# Mutating a nanobody against an Arcobacter YdhG-like protein

The target is a YdhG-like domain-containing protein from an unclassified Arcobacter, and the sequence used may cover just one domain.

Target sequence: MQYDIDINGPYKELFLYVRELLISFEDMSEKRTSHITSFHCEGSGICYIKTHDTGLTIAMFKGAYLKDEHTLFSGLGKTIRHMYMANKKDIKKDILLEYFQNAIVYNIEKEEKKLMAKLYKKNKVSY

The binder is a 124-residue nanobody (VHH), numbered sequentially along its chain.

Starting binder: QVQLVESGGGLVQAGGSLRLSCAASRRGYYLYVMAWFRQAPGKEREFVAKIEKFTGSTTYGDSVKGRFTISRDNAEYLVYLQMDSLKPEDTAVYYCAADYYKPKGVDESDFSYWGQGTQVTVSS

Predicted starting complex, target first:
């Protein structure tokens, strides 16, 4: 598993630090594969984390739809945006928590929109 | 959906104190900001105070600075407004407000969720 590589490499303390921030959220779930360690909440993916030769990548699955108030996102994908850290000081703890929570709220609001659309259709209410 | 319920309103003499509470439903855990607004008869709804989840940062309306204190209990999904040195001009319906996102300002339109309000009456 990629997790075993990450916790035995030179950035294990940074990996475990960010992992602890993620699992501190209520109902956050962790999935481990041969390629990534991913985190899911409110019915959908939040991010994955992975170490490299030079640090830790945090890949936000829905990053293109999230506000990047602190200019931390990089990447050219349709939806995924990346944050990079070489040490704990690169991004303040409160800013990491804000970014993770914004991703969870995105999932919450998406599910609420689906429910409201369902109730509207059932009740035949015009806008 | 987040539900907000205010309590603690009532009648108080000028110079007195009162503490308002706002309870958020279970989704209140994810609220970024919680706030108090007030509306006196015949006036527009006025910003009173706000508090942010992660920083604990507070902002106050000019008319209440130094007299009112906002605080938050994240574990219980509660926000409080401690109102000291109350004046008859503080008489209003007080509303709890909240949002999942950082508000751009302190206007009514910057907050998505609202309580039903609690009456505060300050007698002279």
């Amino acid at each position: 598993m990629q997790y075993d590589i990450d916790i035995n490499g030179p950035y294990k303390e940074l990996f475990l630090y960010v992992r602890e921030l993620l699992i501190s959220f209520e109902d956050m779930s962790e999935k481990r594969t041969s390629h990534i360690t991913s985190f899911h909440c409110e019915g959908s993916g939040i991010c994955y984390i992975k170490t490299h030769d030079t640090g830790l990548t945090i890949a936000m699955f829905k990053g293109a739809y999230l506000k990047d108030e602190h200019t931390l996102f990089s990447g050219l994908g349709k939806t995924i945006r990346h944050m990079y850290m070489a040490n704990k000081k690169d991004i303040k703890k409160d800013i990491l928590l804000e970014y993770f929570q914004n991703a969870i709220v995105y999932n919450i609001e998406k599910e609420e929109k689906k429910l409201m659309a369902k109730l509207y259709k059932k009740n035949k209410v015009s806008y | 959906q987040v539900q907000l319920v205010e309590s603690g309103g009532g009648l108080v003499q000028a110079g007195g104190s009162l503490r308002l509470s706002c309870a958020a439903s279970r989704r209140g855990y994810y609220l970024y900001v919680m706030a108090w607004f007030r509306q006196a008869p015949g006036k527009e709804r006025e910003f009173v105070a706000k508090i942010e989840k992660f920083t604990g940062s507070t902002t106050y309306g000019d008319s209440v600075k130094g007299r009112f204190t906002i605080s938050r209990d994240n574990a219980e999904y509660l926000v409080y407004l401690q109102m000291d040195s109350l004046k008859p001009e503080d008489t209003a319906v007080y509303y709890c407000a909240a949002d999942y996102y950082k508000p751009k300002g302190v206007d009514e339109s910057d907050f998505s969720y609202w309580g039903q309000g609690t009456q505060v009456t300050v007698s002279s």

The site is a helical face of the target around L97, E98, Q101, I104, V105, I108 and E109, bordered by loops carrying E26, E42 and E69. Every structure and outcome here is a computed prediction, with no measured affinity behind it. Each round mutates the baseline, meaning the best design so far.

## Round 1: Y to L at position 30, L to V at 31, Y to P at 100

In the binder's CDR1, Y30 rests against target Q101, I104 and I108, with a backbone hydrogen bond to Q101, which L31 only grazes. In CDR3, Y100 lies on target V105.

This mutant is predicted to bind much more loosely, and no reliable pose emerges. Losing both aromatic rings may strip too much cover from the helix, and proline may also distort CDR3.

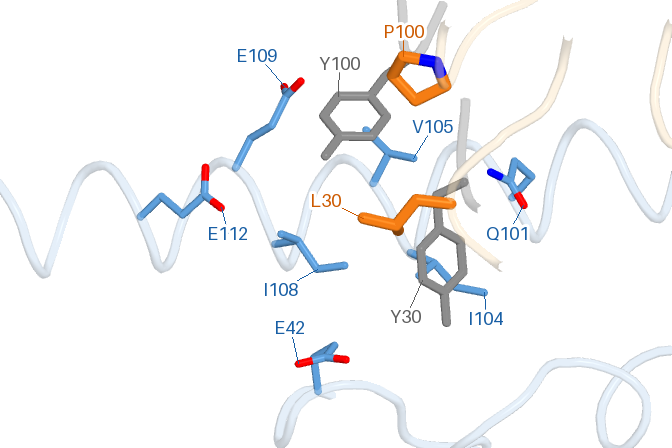
Y to L at position 30 and Y to P at 100 near target Q101, I104, V105 and I108, with old side chains gray, new ones orange and target residues blue. The close-ups each come from a single predicted structure, whose polar contacts are dashed; only those that persist from model to model count as bonds in the text.

## Round 2: Y to R at position 29, Y to R at 100, V to T at 106

Binder Y29 in CDR1 leans on target E26, and Y100 on V105. Binder V106 in CDR3 has no stable contact.

The predicted result is an improvement, and all three mutations enter the baseline. R29 forms salt bridges with target D27 and E42, while R100 keeps the V105 contact and pairs with E109 and E112. Binder R26 also reaches D27, binder R27 leaves I108, and T106 stays off the target. Positive charge plausibly suits these acidic edges, though neither arginine is tested alone.

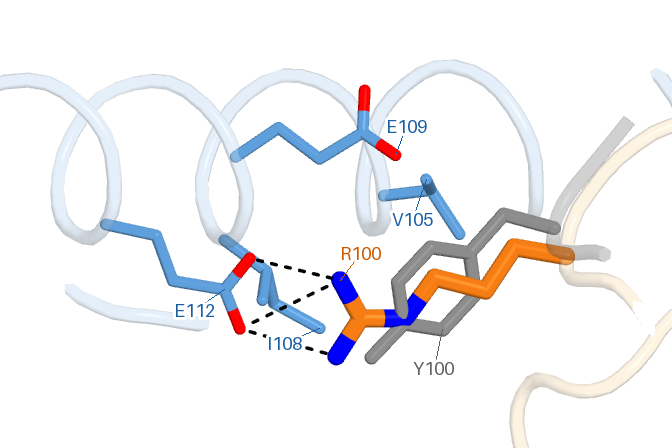
Y to R at position 100, with target V105, I108, E109 and E112.

## Round 3: Y to K at position 32, Y to N at 101

Binder Y32 in CDR1 touches target E98. Y101 in CDR3 lies across V105 and E109 and hydrogen-bonds to E109.

With these mutations, modelled binding drops sharply, and the binder cannot be placed with confidence. A lysine near E98 sounds attractive, but any benefit may be outweighed by losing the ring at 101.

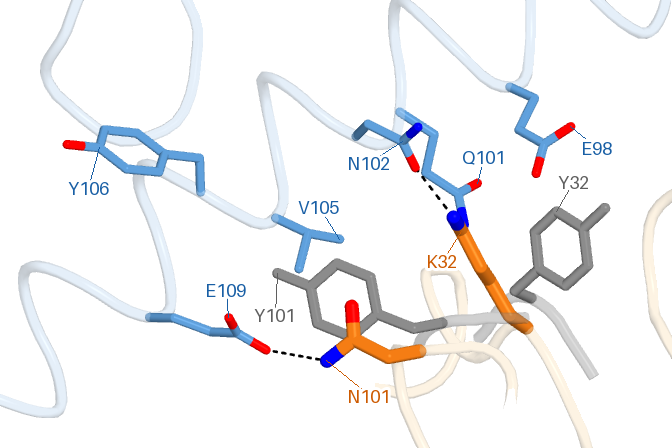
Y to K at position 32 and Y to N at 101, with target E98, V105 and E109.

## Round 4: Y to Q at position 32, R to L at 100, T to V at 106

Binder Y32 sits on target E98, R100 spans V105, E109 and E112, and T106 has no lasting contact.

When you make these changes, predicted affinity falls steeply, leaving no trustworthy pose. Leucine could cover V105 but cannot pair with glutamates, which may explain part of the loss.

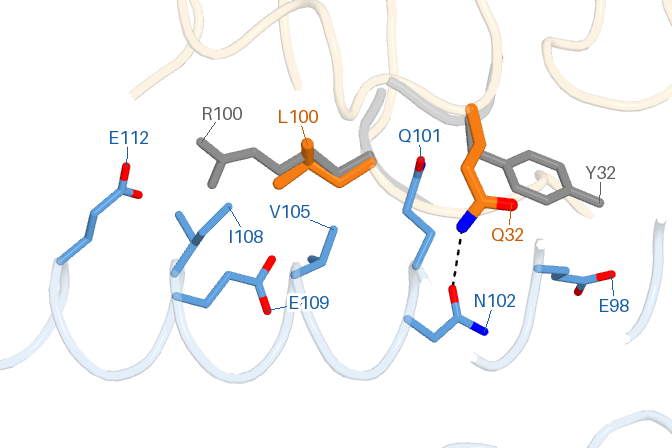
R to L at position 100 and Y to Q at 32, with target E98, V105, E109 and E112.

## Round 5: R to A at position 29, Y to V at 32

Binder R29 pairs with target D27 and E42, and Y32 meets E98.

In the prediction, this mutant looks like a big step backward, with no dependable pose. Alanine cannot reach the acidic loops, and valine's branched side chain may fit CDR1 poorly.

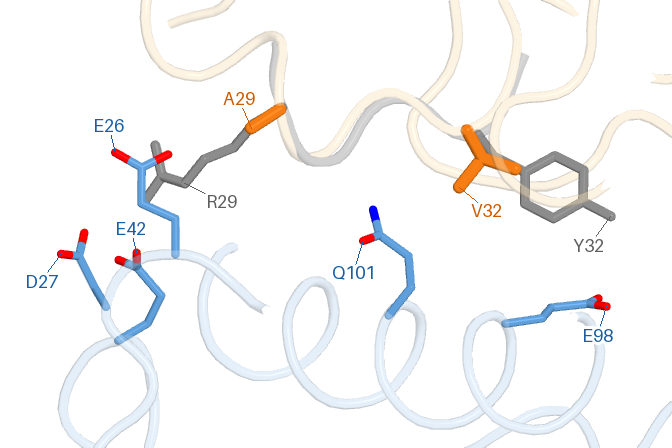
R to A at position 29 and Y to V at 32, with target D27, E42 and E98.

## Round 6: Y to S at position 30, K to H at 53, Y to H at 101

Binder Y30 covers target Q101, I104 and I108. K53 in CDR2 hydrogen-bonds to Q101, and Y101 contacts V105 and E109.

The binder carrying these mutations is predicted to underperform the baseline badly, and its placement is unresolved. Serine is probably too small to cover the isoleucines, but the effects of the histidines cannot be separated out.

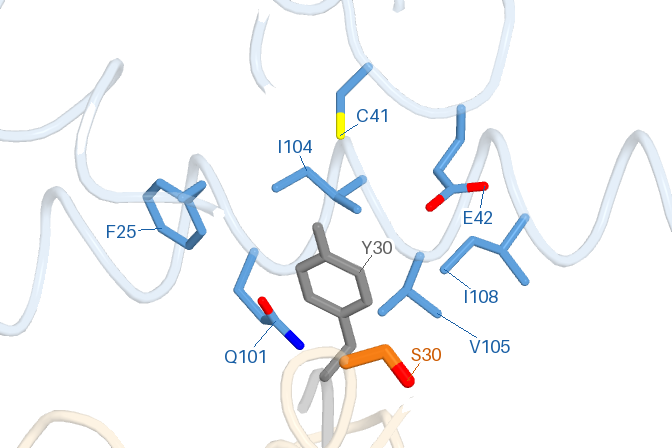
Y to S at position 30, with target Q101, I104 and I108.

## Round 7: K to R at position 53, F to I at 54, T to G at 55

In CDR2, binder K53 bonds to target Q101, F54 nestles among F25, D94, L97, E98 and Q101, and T55 touches D94.

This version is expected to bind about as well as the baseline, which stays. R53 keeps the hydrogen bond, I54 keeps all but F25, and G55 hardly reaches D94. Binder R26 loses its salt bridges and Y32 leaves E98. A bulky aliphatic residue apparently can stand in for the ring at 54.

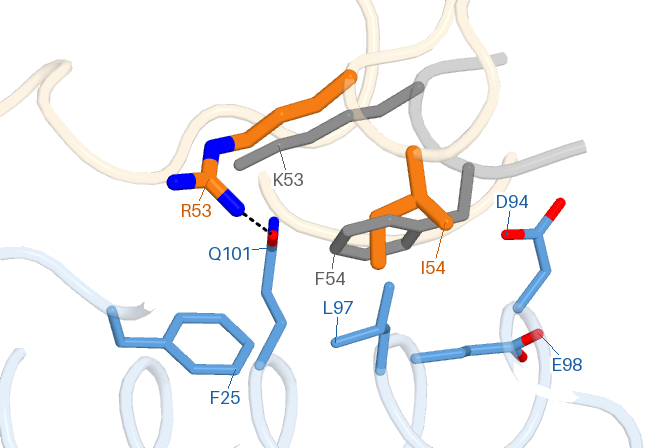
F to I at position 54 and K to R at 53, with target F25, L97, E98 and Q101.

## Round 8: R to Y at position 29, L to F at 31, F to Y at 54

Binder R29 bridges target D27 and E42, L31 brushes Q101, and F54 occupies the patch around L97.

The computed outcome is a regression. Y29 touches E26 and hydrogen-bonds to E42, F31 still only brushes Q101, and Y54 bonds to Q101 but leaves D94 and E98. Binder R26 loses its salt bridges, Y30 no longer presses on Q101, and binder K104 nears target K67. Poorer charge matching is a likely contributor.

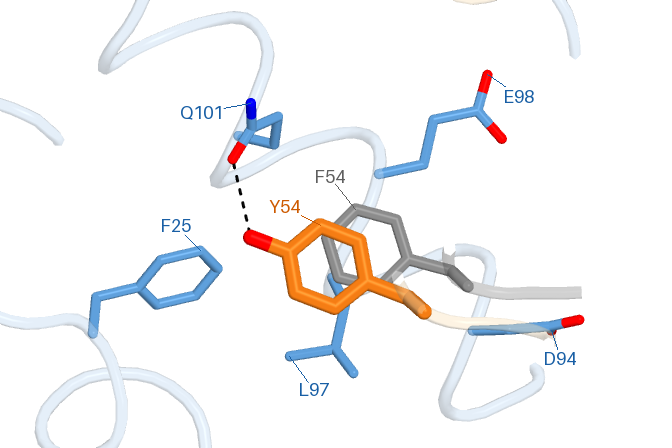
F to Y at position 54, with target F25, D94, L97, E98 and Q101.

## Round 9: R to I at position 100, Y to L at 101

Binder R100 and Y101 both rest on target V105. R100 pairs with E109 and E112, and Y101 hydrogen-bonds to E109.

Binding drops heavily in the model, which finds no convincing pose. Neither new side chain can bond to a glutamate, suggesting that hydrophobic contact alone is insufficient here.

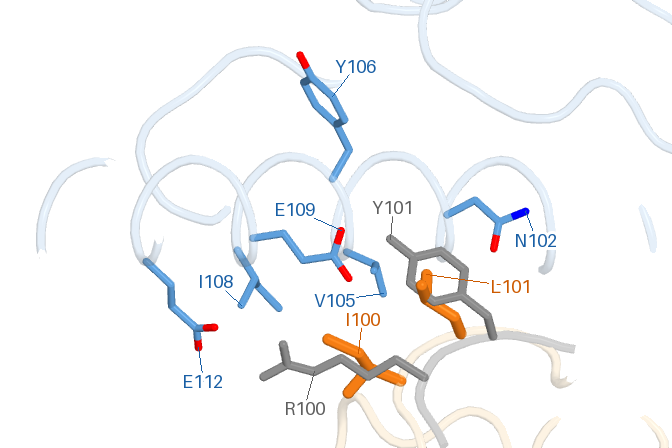
R to I at position 100 and Y to L at 101, with target V105, E109 and E112.

## Round 10: R to W at position 29, F to V at 54, T to S at 55

Binder R29 pairs with target D27 and E42, F54 fills the L97 patch, and T55 meets D94.

When these go in, predicted affinity falls a long way. W29 merely skims the acids, V54 retains only F25 and L97, and S55 loses contact. The pose shifts, with binder K53 trading Q101 for E26 and R26 losing its salt bridges. Lost charge and a smaller side chain at 54 probably both matter.

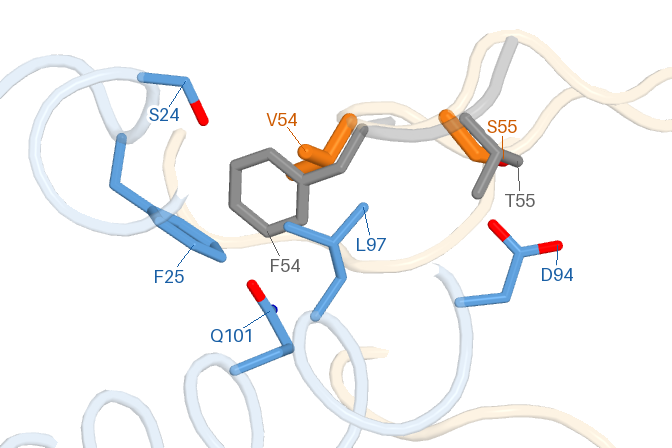
F to V at position 54 and T to S at 55, with the old binder laid onto the new pose beside target F25, D94 and L97.

## Round 11: R to Y at position 100, Y to T at 101

Binder R100 and Y101 share target V105 and E109, and R100 also reaches E112.

As modelled, this mutant looks like a step backward. Y100 keeps V105 without the salt bridges, and T101 makes no stable contact. Binder Y30 and F54 also lose some packing. Leaving E109 and E112 without these partners is the likely cost.

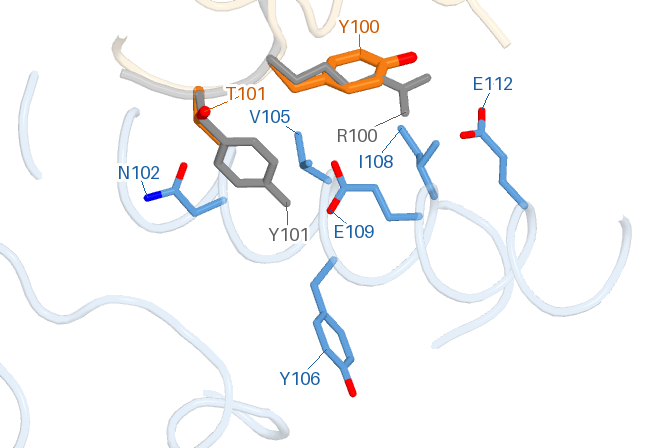
R to Y at position 100 and Y to T at 101, with target V105, E109 and E112.

## Round 12: Y to A at position 32, Y to W at 101

Binder Y32 lies against target E98, and Y101 against V105 and E109.

The binder carrying this pair is predicted to outperform the baseline and replaces it. W101 keeps the E109 hydrogen bond and extends its packing to N102 and Y106, while A32 just grazes Q101. Binder K102 now pairs with E69 and E98, although R100 lets go of E109. The broader ring may help, and alanine may clear room for K102.

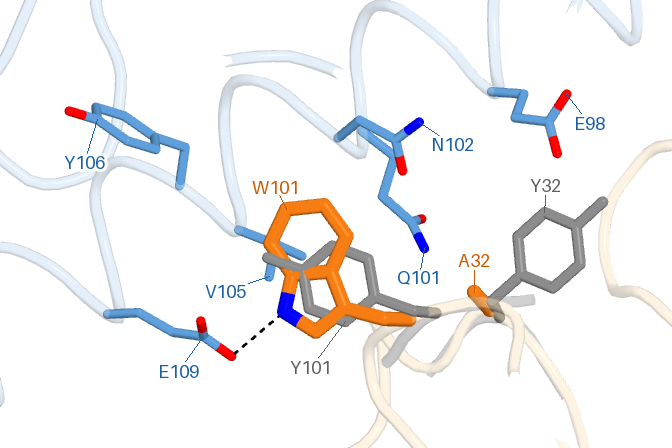
Y to W at position 101 and Y to A at 32, with target E98, N102, V105, Y106 and E109.

## Round 13: R to Y at position 29, A to V at 32, R to L at 100

Binder R29 pairs with target D27 and E42, A32 is just within reach of Q101, and R100 contacts V105 and E112.

Binding is predicted to be far looser, with no credible pose. Removing positive charge at both edges of the site is a plausible cause, and valine may contribute.

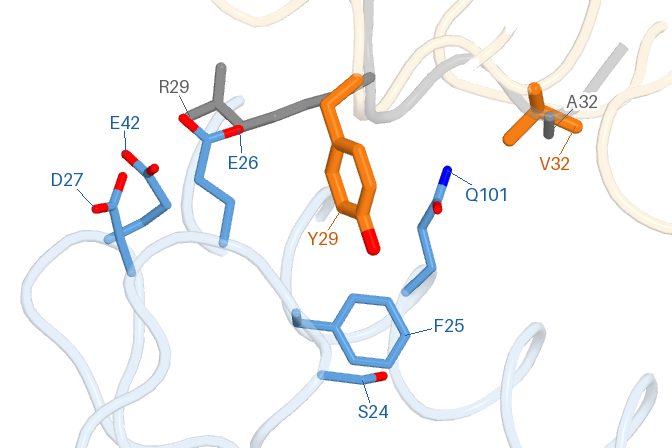
R to Y at position 29 and A to V at 32, with target D27, E42 and Q101.

## Round 14: R to N at position 29, F to V at 54, T to V at 55

Binder R29 holds target D27 and E42, F54 sits in the L97 patch, and T55 lightly touches D94 and E98.

The prediction is a severe regression, and the pose is uncertain. As in round 10, a neutral residue at 29 comes with valine at 54, so either or both could be responsible.

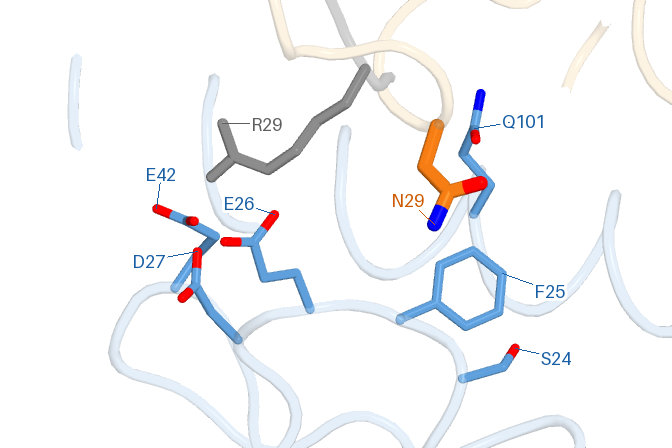
R to N at position 29, with the variant laid onto the earlier design's pose near target E26, D27 and E42.

## Round 15: T to D at position 55, W to Y at 101, K to L at 102

Binder T55 skims target D94 and E98, and W101 covers N102, V105, Y106 and E109. K102 in CDR3 pairs with E69 and E98.

Modelled binding holds roughly steady, so the baseline stays. D55 sits near the like-charged D94, Y101 keeps the E109 bond but loses Y106, and L102 only rests on E98. Binder F54 leaves F25. R100 regains its E109 salt bridge, which may offset these losses.

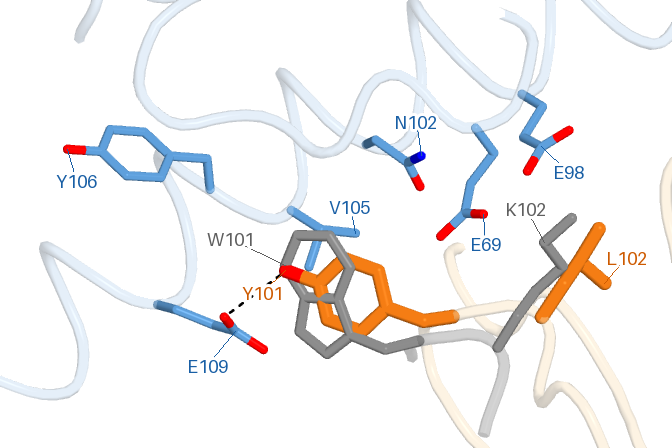
W to Y at position 101 and K to L at 102, with target E69, E98, Y106 and E109.

## Round 16: R to Y at position 29, W to A at 101

Binder R29 bridges target D27 and E42, while W101 lies along the helix and bonds to E109.

When you combine these mutations, expected affinity falls sharply. Y29 settles on F25 and E26, bonding to the E26 backbone, and A101 has no lasting contact. The new CDR1 contacts seem unable to make up for the missing salt bridges and ring.

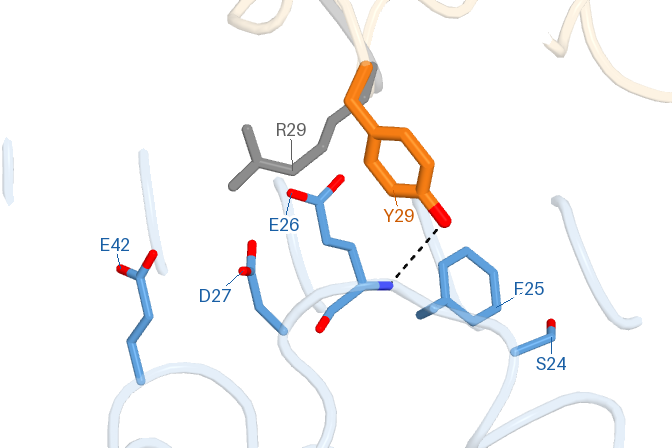
R to Y at position 29, with target F25, E26, D27 and E42.

## Round 17: R to H at position 26, W to H at 101, D to S at 110

Binder R26 in CDR1 forms a salt bridge with target E26, and W101 spans N102, V105, Y106 and E109. D110 in CDR3 has no stable contact.

In the model, this mutant looks like an improvement, and it becomes the baseline. H26 hydrogen-bonds to E26, H101 touches and bonds to E109, and S110 stays off the target. These reduced contacts do not explain the gain, though removing D110 might ease repulsion from an acidic surface. H101 also appears in round 6, so that loss may owe more to its other mutations.

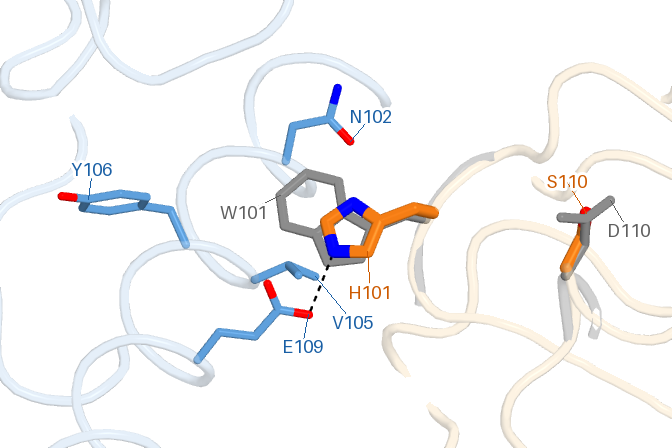
W to H at position 101 and D to S at 110, with target N102, V105, Y106 and E109.

## The resulting design

The round 17 design is the best overall, with a confident modelled interface and far better predicted binding than the start. It carries H26, R29, A32, R100, H101, T106 and S110.

Final binder: QVQLVESGGGLVQAGGSLRLSCAASHRGRYLAVMAWFRQAPGKEREFVAKIEKFTGSTTYGDSVKGRFTISRDNAEYLVYLQMDSLKPEDTAVYYCAADRHKPKGTDESSFSYWGQGTQVTVSS

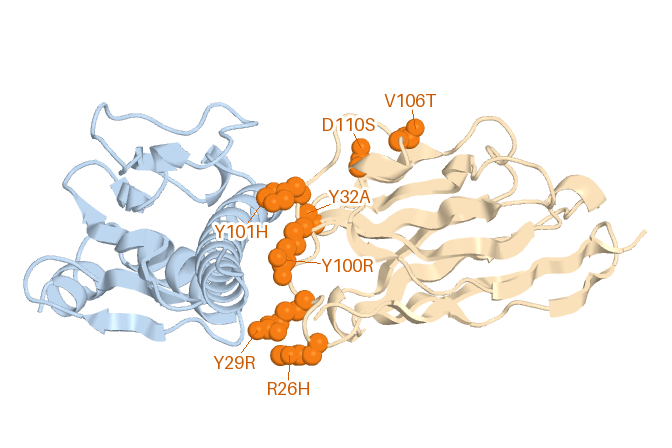
The whole final complex, with the target pale blue, the binder pale orange and side chains that differ from the start as orange spheres.

## What this target wants

The predictions favor hydrophobic cover on the helix with positive charge around it, although mutations always come in groups and single-position preferences are inferred. Binder Y30 covers target I104 and I108, and position 54 suits a bulky nonpolar residue, F or I, against L97. K or R at 53 supplies a hydrogen bond to Q101.

At the edges, the predictions favor arginine at binder position 29 for target D27 and E42, and at 100 for V105 and E112. Position 101 does best with a ring that can hydrogen-bond to E109: Y, W or H. Binder K102 pairs with E69 and E98 but appears replaceable, and alanine is enough at 32.

The changes to avoid, going by these predictions, are neutralizing binder positions 29 or 100, shrinking 30, putting valine at 32 or 54, and removing the ring at 101.